Substitutions in an antibody Fv against a Neisseria shayeganii protein

The starting design is an antibody Fv set against a sequence from the acetate-CoA ligase of Neisseria shayeganii, possibly a single domain of it. All structures and outcomes here are computed, and none has been checked by experiment.

Target: MIKVHKDGQYLIVHESTEQGHAKLGWNVVERDLPDEAEAMPLDPHKLGTAALKAELAARQIEVPEGAKKADLVALLEAALAAEGGGHD

Starting design: VH: QVQLKESGPGLVAPSQSLSITCTVSGFSLTNNGVNWVRQPPEKGLEWLGMITDDDSTTYNSALKSRLSITKDNSKSQVFLKMNSLQTDDTARYYCAMNPRGPNFVYWGQGTLVTVSA VL: NIMMTQSPSSLAVSAGEKVTMSCKSSQSLVRSFNKKNYLAWYQQKPGQSPKLLIYWASNRYSGVPDRFTGSGSGTDFTLTINSVQTEDLAVYYCHQDLEQPTFGGGTKLEIK

Co-folded model of the target and the binder:
């Protein structure tokens, strides 16, 4: 896990999303964090539409035309599950 | 550092409306949601509602008809309005949040609102 | 609405003793995509705002002492304080954040 910073905000995200978050203006401030890092993990159900799209873009996940907020939540949940799984 | 501070009227008459302001710092309301929670004296906690970064609102279903949550991103302020107050609405009102995560990590000190004739 | 039931409503112990308190939900708190229990524990000391102790049923929040242990899954959860300190005098609330957030009625811990 890595800790990233933008405009006074901190997130703990999977290191595979570093470049995507960097494109959105986030800067890495800490690396090699354990899974129980100081900041809470993302909860897709707490994000508005803009934040959901930003997290999907950081993962290079395309949003289907006409996607509703529930569809964005489901896409991000699938991505987070894959990041946590690591295995086949 | 993340901070939240509530400001409210203190004393309100029954049947009137409550307005409370949550002033935030150390985070942006364009990126984070804020929740409202109340606690009657000597009693437990009750979630009232939230407003997201994209202005969507969700309310406690038992109170939804009386609640309105709005915000002003440029002033870093979130507003709670509650209509038709009764004496059992007497409580300490908190704003609370966790940046994009579950639960409530950061809490204001709360503001006491007393509803009394 | 998911109902949260805490027991006991209060208890008193001597410093150094082990304390266990229960929280039960009316339905499972497990979210399918990550298999996490969306159950948290808060501590509220007299005159203070609540403080997060435990999230996802068993994860200690930053700065929470090791004597606090969360356990359980599904609908049955436990907070344990292995060796109670005098500063642990508080009301402890469980909280679910799977749906519309709801809290238990609290367990008041007193130190003899």
């Amino acid at each position: 896990m890595i800790k990233v910073h933008k405009d006074g905000q901190y997130l703990i995200v999977h290191e595979s999303t570093e470049q995507g978050h960097a494109k959105l203006g986030w800067n890495v401030v800490e690396r090699d964090l354990p899974d129980e890092a100081e900041a809470m993990p993302l909860d897709p159900h707490k994000l508005g539409t803009a934040a959901l799209k930003a997290e999907l873009a950081a993962r290079q996940i395309e949003v289907p035309e006409g996607a509703k907020k529930a569809d964005l939540v489901a896409l991000l949940e699938a991505a987070l599950a894959a990041e946590g799984g690591g295995h086949d | 550092q993340v901070q939240l501070k509530e400001s409210g009227p203190g004393l309100v008459a029954p049947s009137q409306s409550l307005s409370i302001t949550c002033t935030v710092s150390g985070f942006s309301l364009t990126n984070n949601g804020v929740n409202w929670v109340r606690q009657p004296p000597e009693k437990g906690l009750e979630w009232l509602g939230m407003i997201t970064d994209d202005d969507s609102t969700t309310y406690n279903s038992a109170l939804k008809s009386r609640l309105s949550i709005t915000k002003d991103n440029s002033k870093s302020q979130v507003f709670l309005k509650m209509n038709s107050l009764q004496t059992d609405d007497t409580a300490r009102y908190y704003c609370a949040m966790n940046p994009r995560g579950p639960n409530f990590v950061y809490w204001g000190q709360g503001t006491l609102v007393t509803v009394s004739a | 609405n998911i109902m949260m039931t805490q027991s006991p409503s209060s208890l008193a112990v001597s410093a150094g003793e082990k304390v266990t308190m229960s929280c039960k939900s009316s339905q499972s708190l497990v979210r399918s995509f990550n298999k996490k229990n969306y159950l948290a524990w808060y501590q509220q000391k007299p005159g203070q705002s609540p403080k997060l102790l435990i999230y996802w049923a068993s994860n200690r929040y930053s700065g929470v002492p090791d004597r606090f242990t969360g356990s359980g899954s599904g609908t049955d959860f436990t907070l344990t304080i292995n060796s109670v300190q005098t500063e642990d005098l508080a009301v402890y609330y469980c909280h679910q954040d799977l749906e519309q957030p709801t809290f238990g009625g609290g367990t008041k811990l007193e130190i003899k």

Heavy-chain residues carry the prefix H:, light-chain residues L:, and target residues none. Numbering is sequential along each chain.

The Fv sits mainly on the target loop from M40 to G48. In CDR-H3, H:R100 lies against L11, L42 and L47, forms a salt bridge with E55 and pairs its backbone with that of D43. In CDR-H2, H:D53 and H:D54 hydrogen-bond to G48 and T49, while H:N32 bonds to Q9. L:Y55 and L:W56 cover M40 and P41, L:R31 bonds to H45, L:D97 pairs with K46, and L:F33 rests on the helix bearing E77 and L80. Each variant is compared with the incumbent, the best design so far.

The variant H:R100→E + L:Y55→W + L:S62→T gives a predicted loss. It cannot be placed on the target with confidence, so its contacts are unknown. Glutamate reverses a charge that was paired with E55, a plausible cost, but tryptophan also adds bulk where L:Y55 met M40. L:S62 had no lasting contact.

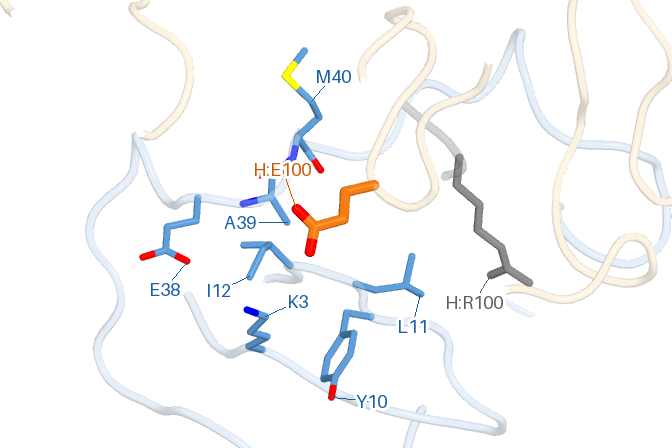
H:R100→E laid onto the earlier pose near L11, E38 and M40, with the old side chain gray, the new one orange and target residues blue. Only one of the repeated predictions is pictured each time, with dashes for its possible hydrogen bonds; the text goes by what most predictions agree on, which may be fewer bonds.

With H:S28→L + H:D53→S + L:Y55→R, the predicted loss is large. Again no reliable pose emerges. H:S28 only grazed Q9, so suspicion falls on shortening the residue that bonded to the G48 backbone and on replacing the ring against M40 with a charged chain.

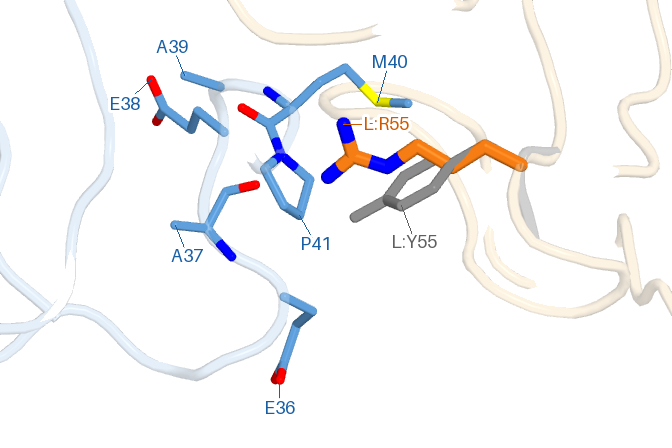
L:Y55→R laid onto the earlier pose beside E38, M40 and P41.

H:R100→Y + L:F33→Y leaves the prediction about level. The Fv shifts, and H:Y100 merely brushes E30, P41 and L42, lacking the arginine's salt bridge and backbone bond. L:Y33 keeps E77 and L80 and adds P44. H:N32 loses Q9, while H:V2 finds P34 and L:S62 bonds to E38. These changes may offset one another, and the starting design remains the incumbent.

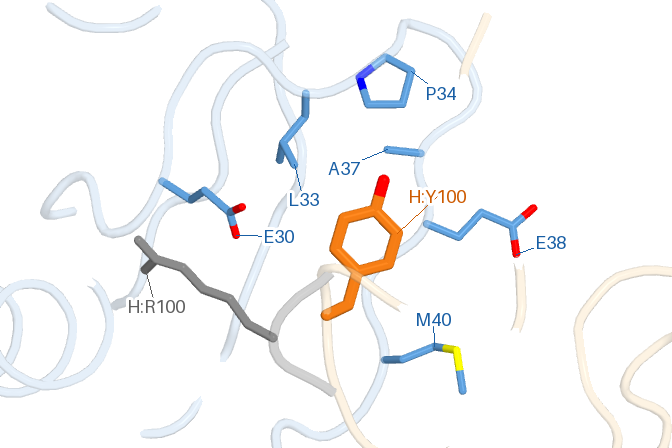
H:R100→Y near E30, P34 and M40, with the old binder laid onto the new pose.

A predicted loss follows H:D53→N + L:F33→P. The placement is too uncertain to read. Asparagine removes the charge beside the G48 backbone, and proline both removes the ring on E77 and L80 and constrains CDR-L1. Either could be responsible.

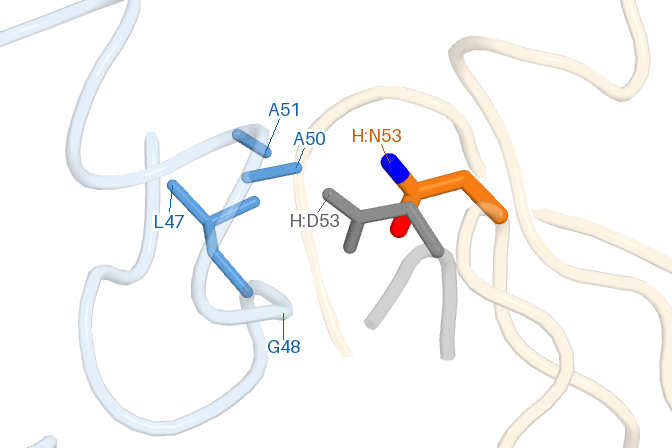
H:D53→N beside L47, G48, A50 and A51.

H:T52→R + H:D54→S comes out as a predicted loss. H:T52 only skimmed G48 and K69, and arginine finds no stable partner. Serine gives up the aspartate's packing on G48 and its bonds to T49. As the pose shifts, H:D53 also loses its bond to G48, suggesting that CDR-H2 has slipped from its site.

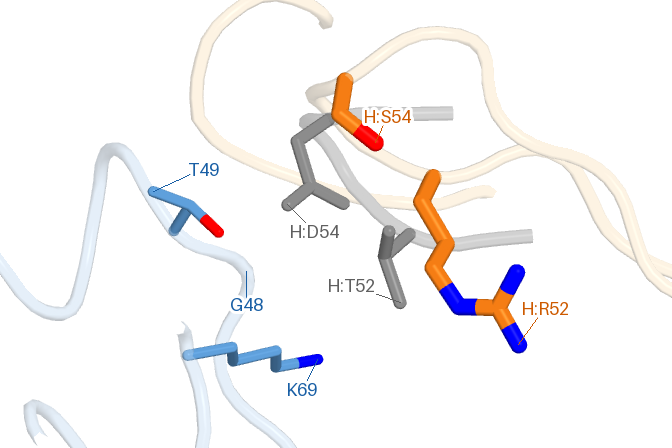
H:T52→R + H:D54→S near G48, T49 and K69.

For L:Y55→L + L:S62→R, the result is a predicted loss. Leucine touches P41 in place of M40, and arginine brings a previously idle position close to the like charge of K3. Poorer cover of M40 and charge repulsion may both contribute, despite new bonds from H:D53 to the backbones of A50 and A51.

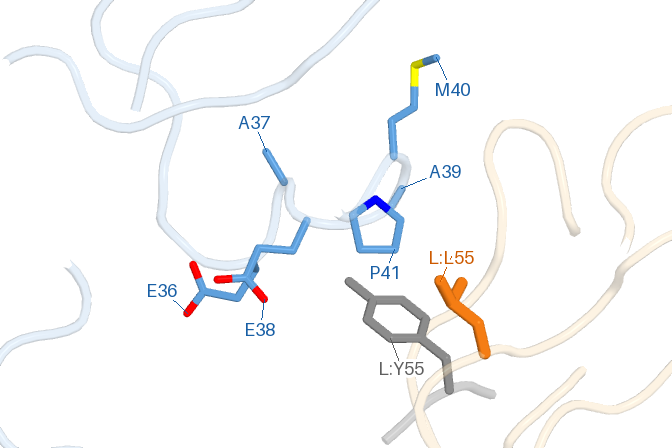
L:Y55→L beside A39, M40 and P41.

H:N32→Y + L:F33→Y yields a predicted gain. H:Y32 trades the bond to Q9 for packing and a hydrogen bond on E30, and L:Y33 extends the ring's contact with E77 and L80 to A81. In the shifted pose, H:V2 meets P34 and E36, and H:R100 leaves L11 for E30. Tyrosine offers both a broad face and a hydroxyl, which may suit these partly acidic surfaces. Both substitutions are carried into the new incumbent.

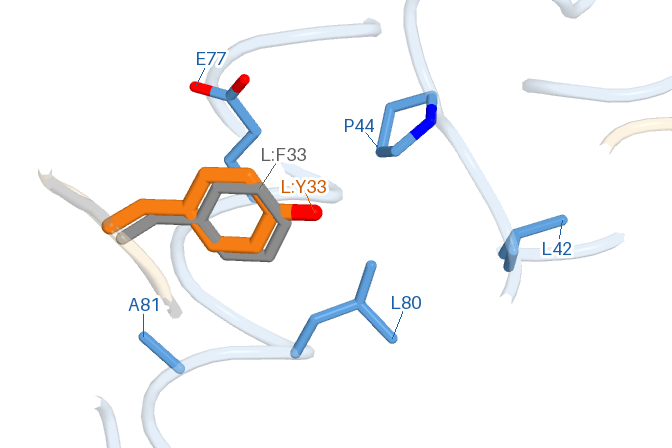
L:F33→Y near E77, L80 and A81, with the old binder laid onto the new pose.

H:R100→Y + L:Y33→L brings a predicted loss. H:Y100 retains the backbone bond to D43 and lies on A39 and M40, but the arginine's salt bridge to E30 is gone. Leucine makes no lasting contact with the E77 helix, and H:Y32 loses E30 as the Fv moves. The earlier tyrosine at H:100 was neutral in the company of L:Y33, so the missing ring may matter here, although the incumbents differ.

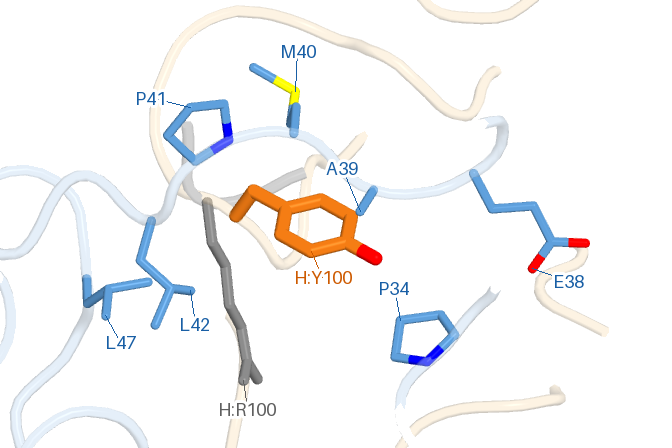
H:R100→Y among A39, M40, L42 and L47.

The combination H:T52→F + H:P102→L + L:L98→K produces a predicted gain. Where threonine hardly reached K69, phenylalanine lies across K46, L47 and G48. Glycine has no side chain, so it leaves backbone exposed for a flat ring to cover. H:L102 packs on M40 and P41, a greasier pairing than the proline's P41 and D43, while L:98 has no steady contact before or after.

The pose shifts, bringing H:R100 onto M40 and costing H:Y32 its bond to E30 and H:V2 its contacts. The added nonpolar packing is the likely benefit, though no single substitution can be credited. This variant becomes the incumbent.

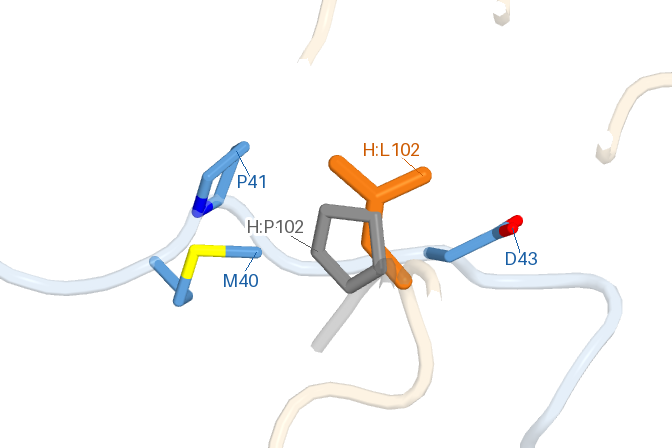
H:P102→L against M40, P41 and D43.

H:D53→E + L:K36→R registers a predicted gain. Glutamate keeps the aspartate's packing and backbone bond at G48 and adds both at A51. Its extra methylene probably helps the carboxylate reach the start of this helix, where unpaired backbone NH groups typically welcome a negative charge. L:R36 only grazes D88, which the lysine did not steadily touch. H:V2 regains P34, H:P99 meets A37, and both substitutions are carried forward.

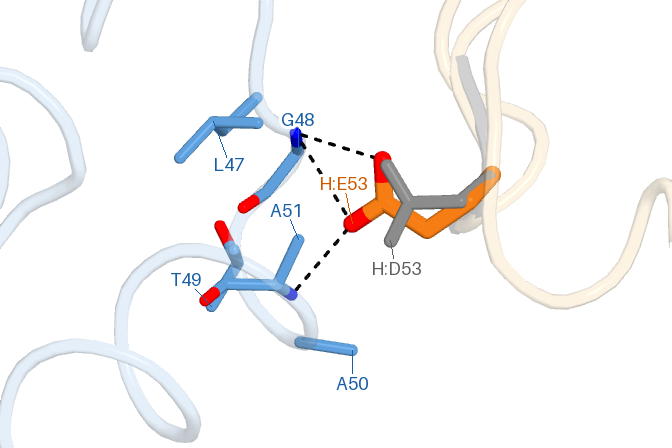
H:D53→E beside G48, T49, A50 and A51, with the old binder laid onto the new pose.

L:R31→K + L:Y33→H + L:Y55→W incurs a large predicted loss. Lysine preserves the charge of L:R31 but neither its hydrogen bond nor its packing on H45, which may need the flat guanidinium group. Histidine bonds to E77 where tyrosine packed, and tryptophan still covers M40 and P41. The release of H45 is the clearest change, although H:P99 also leaves A37.

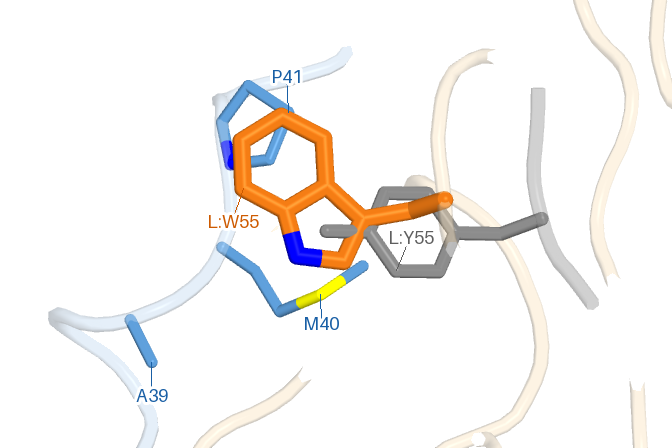
L:Y55→W beside A39, M40 and P41.

The predicted loss from H:E53→I + H:R100→M is large. No trustworthy complex is obtained. Isoleucine cannot accept the glutamate's hydrogen bonds from G48 and A51. Methionine is long and flexible but lacks the polar tip of the arginine, which packed on A37, M40 and L42 and bonded to the M40 backbone.

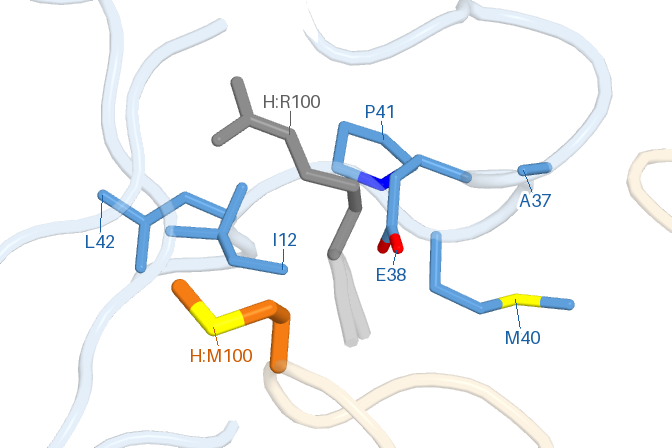
H:R100→M near A37, M40 and L42.

H:E53→M + H:N98→M + L:S62→R leads to a large predicted loss. H:M53 still touches A51 but makes no backbone bonds. H:M98 reaches K46 and L:R62 reaches A39, from positions that scarcely met the target before, while H:M50 loses K46 and H:D54 loses G48. The new packing seems a poor exchange for the polar hold of CDR-H2.

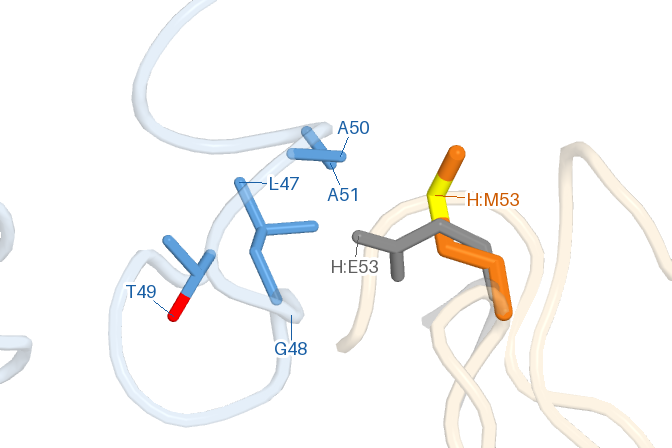
H:E53→M beside G48, T49, A50 and A51.

A large predicted loss accompanies H:M50→V + H:F52→S + L:D97→E. Both smaller heavy-chain residues fall away from the target, giving up their packing on K46 through G48. The Fv shifts, and H:E53 exchanges its bonds to G48 and A51 for one to T49. L:E97, like the aspartate, pairs with K46 and sits near the like charge of D43, so CDR-H2 is the likelier source of the damage.

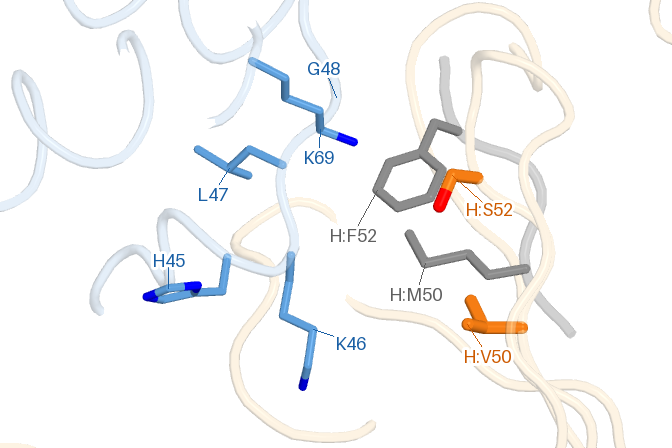
H:M50→V + H:F52→S near K46, L47 and G48.

H:F52→W + H:R100→Y results in a large predicted loss. Its pose is unresolved. Tryptophan may be too bulky for the phenylalanine's place on K46 through G48, and tyrosine may not reproduce the arginine's fit along M40 and L42. The two effects cannot be separated.

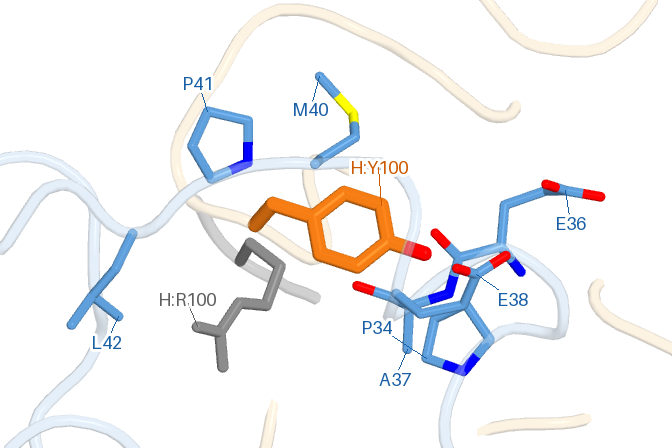
H:R100→Y near A37, M40, P41 and L42.

With H:D54→L + H:R100→Y + L:Y55→G comes a large predicted loss. The Fv finds no dependable position. Leucine removes the carboxylate that bonded to the T49 backbone, glycine removes the ring over M40 and P41, and the arginine is replaced as well, so several supports are disturbed together.

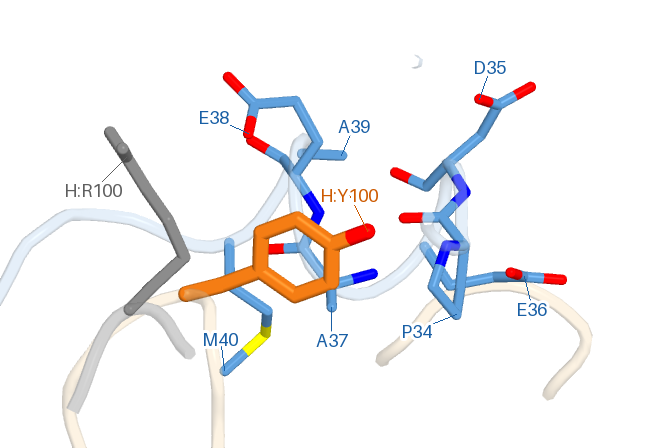
H:R100→Y laid onto the earlier pose near A37, E38 and M40.

H:G26→I + H:F52→I amounts to a predicted loss. H:I26 makes a backbone bond to K3 where glycine had no contact, but H:I52 only brushes the stretch that phenylalanine covered. The pose shifts and H:E53 stops packing on A51. A branched aliphatic chain appears to be a poor stand-in for the flat ring.

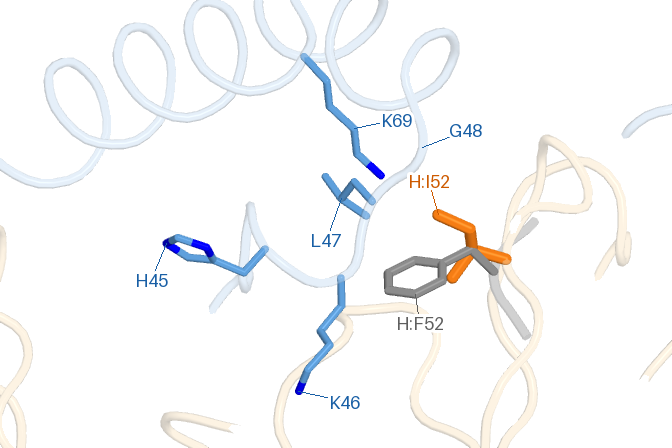
H:F52→I beside K46, L47, G48 and K69.

H:E53→I + L:R36→H shows a large predicted loss. Isoleucine retains packing on A51 but loses the bonds to G48 and A51, and H:D54 no longer packs on G48. Histidine gives up only a glancing touch on D88, so the missing carboxylate is the more probable cause.

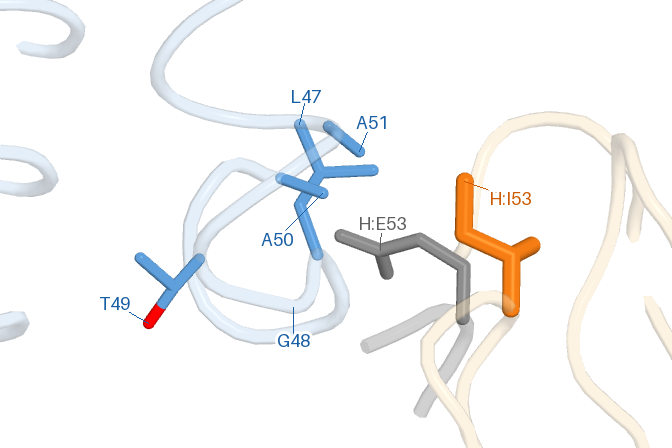
H:E53→I beside G48, T49, A50 and A51.

The best design overall is therefore the incumbent carrying H:N32→Y + H:T52→F + H:D53→E + H:P102→L + L:F33→Y + L:K36→R + L:L98→K. It shows a large predicted gain over the start, and its interface is modelled with confidence.

Final design: VH: QVQLKESGPGLVAPSQSLSITCTVSGFSLTNYGVNWVRQPPEKGLEWLGMIFEDDSTTYNSALKSRLSITKDNSKSQVFLKMNSLQTDDTARYYCAMNPRGLNFVYWGQGTLVTVSA VL: NIMMTQSPSSLAVSAGEKVTMSCKSSQSLVRSYNKRNYLAWYQQKPGQSPKLLIYWASNRYSGVPDRFTGSGSGTDFTLTINSVQTEDLAVYYCHQDKEQPTFGGGTKLEIK

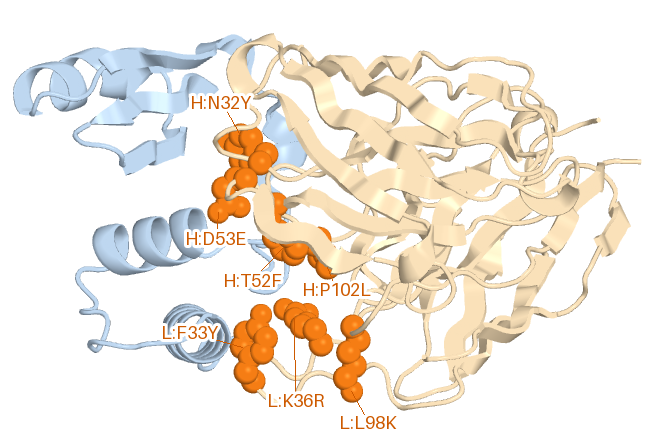
The whole final complex, with the target pale blue, the binder pale orange and the side chains that differ from the start as orange spheres.

The predictions favor a binder that covers the M40 to G48 loop and grips the start of the following helix. That grip uses acidic side chains, with H:E53 bonding to the backbones of G48 and A51 and H:D54 to that of T49. Beside them, H:F52 lays a flat ring on K46 through G48, supported by H:M50. M40 and P41 take nonpolar and aromatic cover from H:L102, L:Y55 and L:W56, while the long arginine at H:100 lies along A37, M40 and L42. L:R31 holds H45, L:D97 pairs with K46, and L:Y33 rests on E77.

The predictions disfavor nonpolar residues at H:53 or H:54, smaller or bulkier replacements for H:F52, lysine at L:31 and arginine at L:62. No variant replacing H:R100 or L:Y55 improves on its incumbent. Since every substitution was made alongside others, these preferences are inferences, firmest where the pattern recurs, as at H:52 and H:53.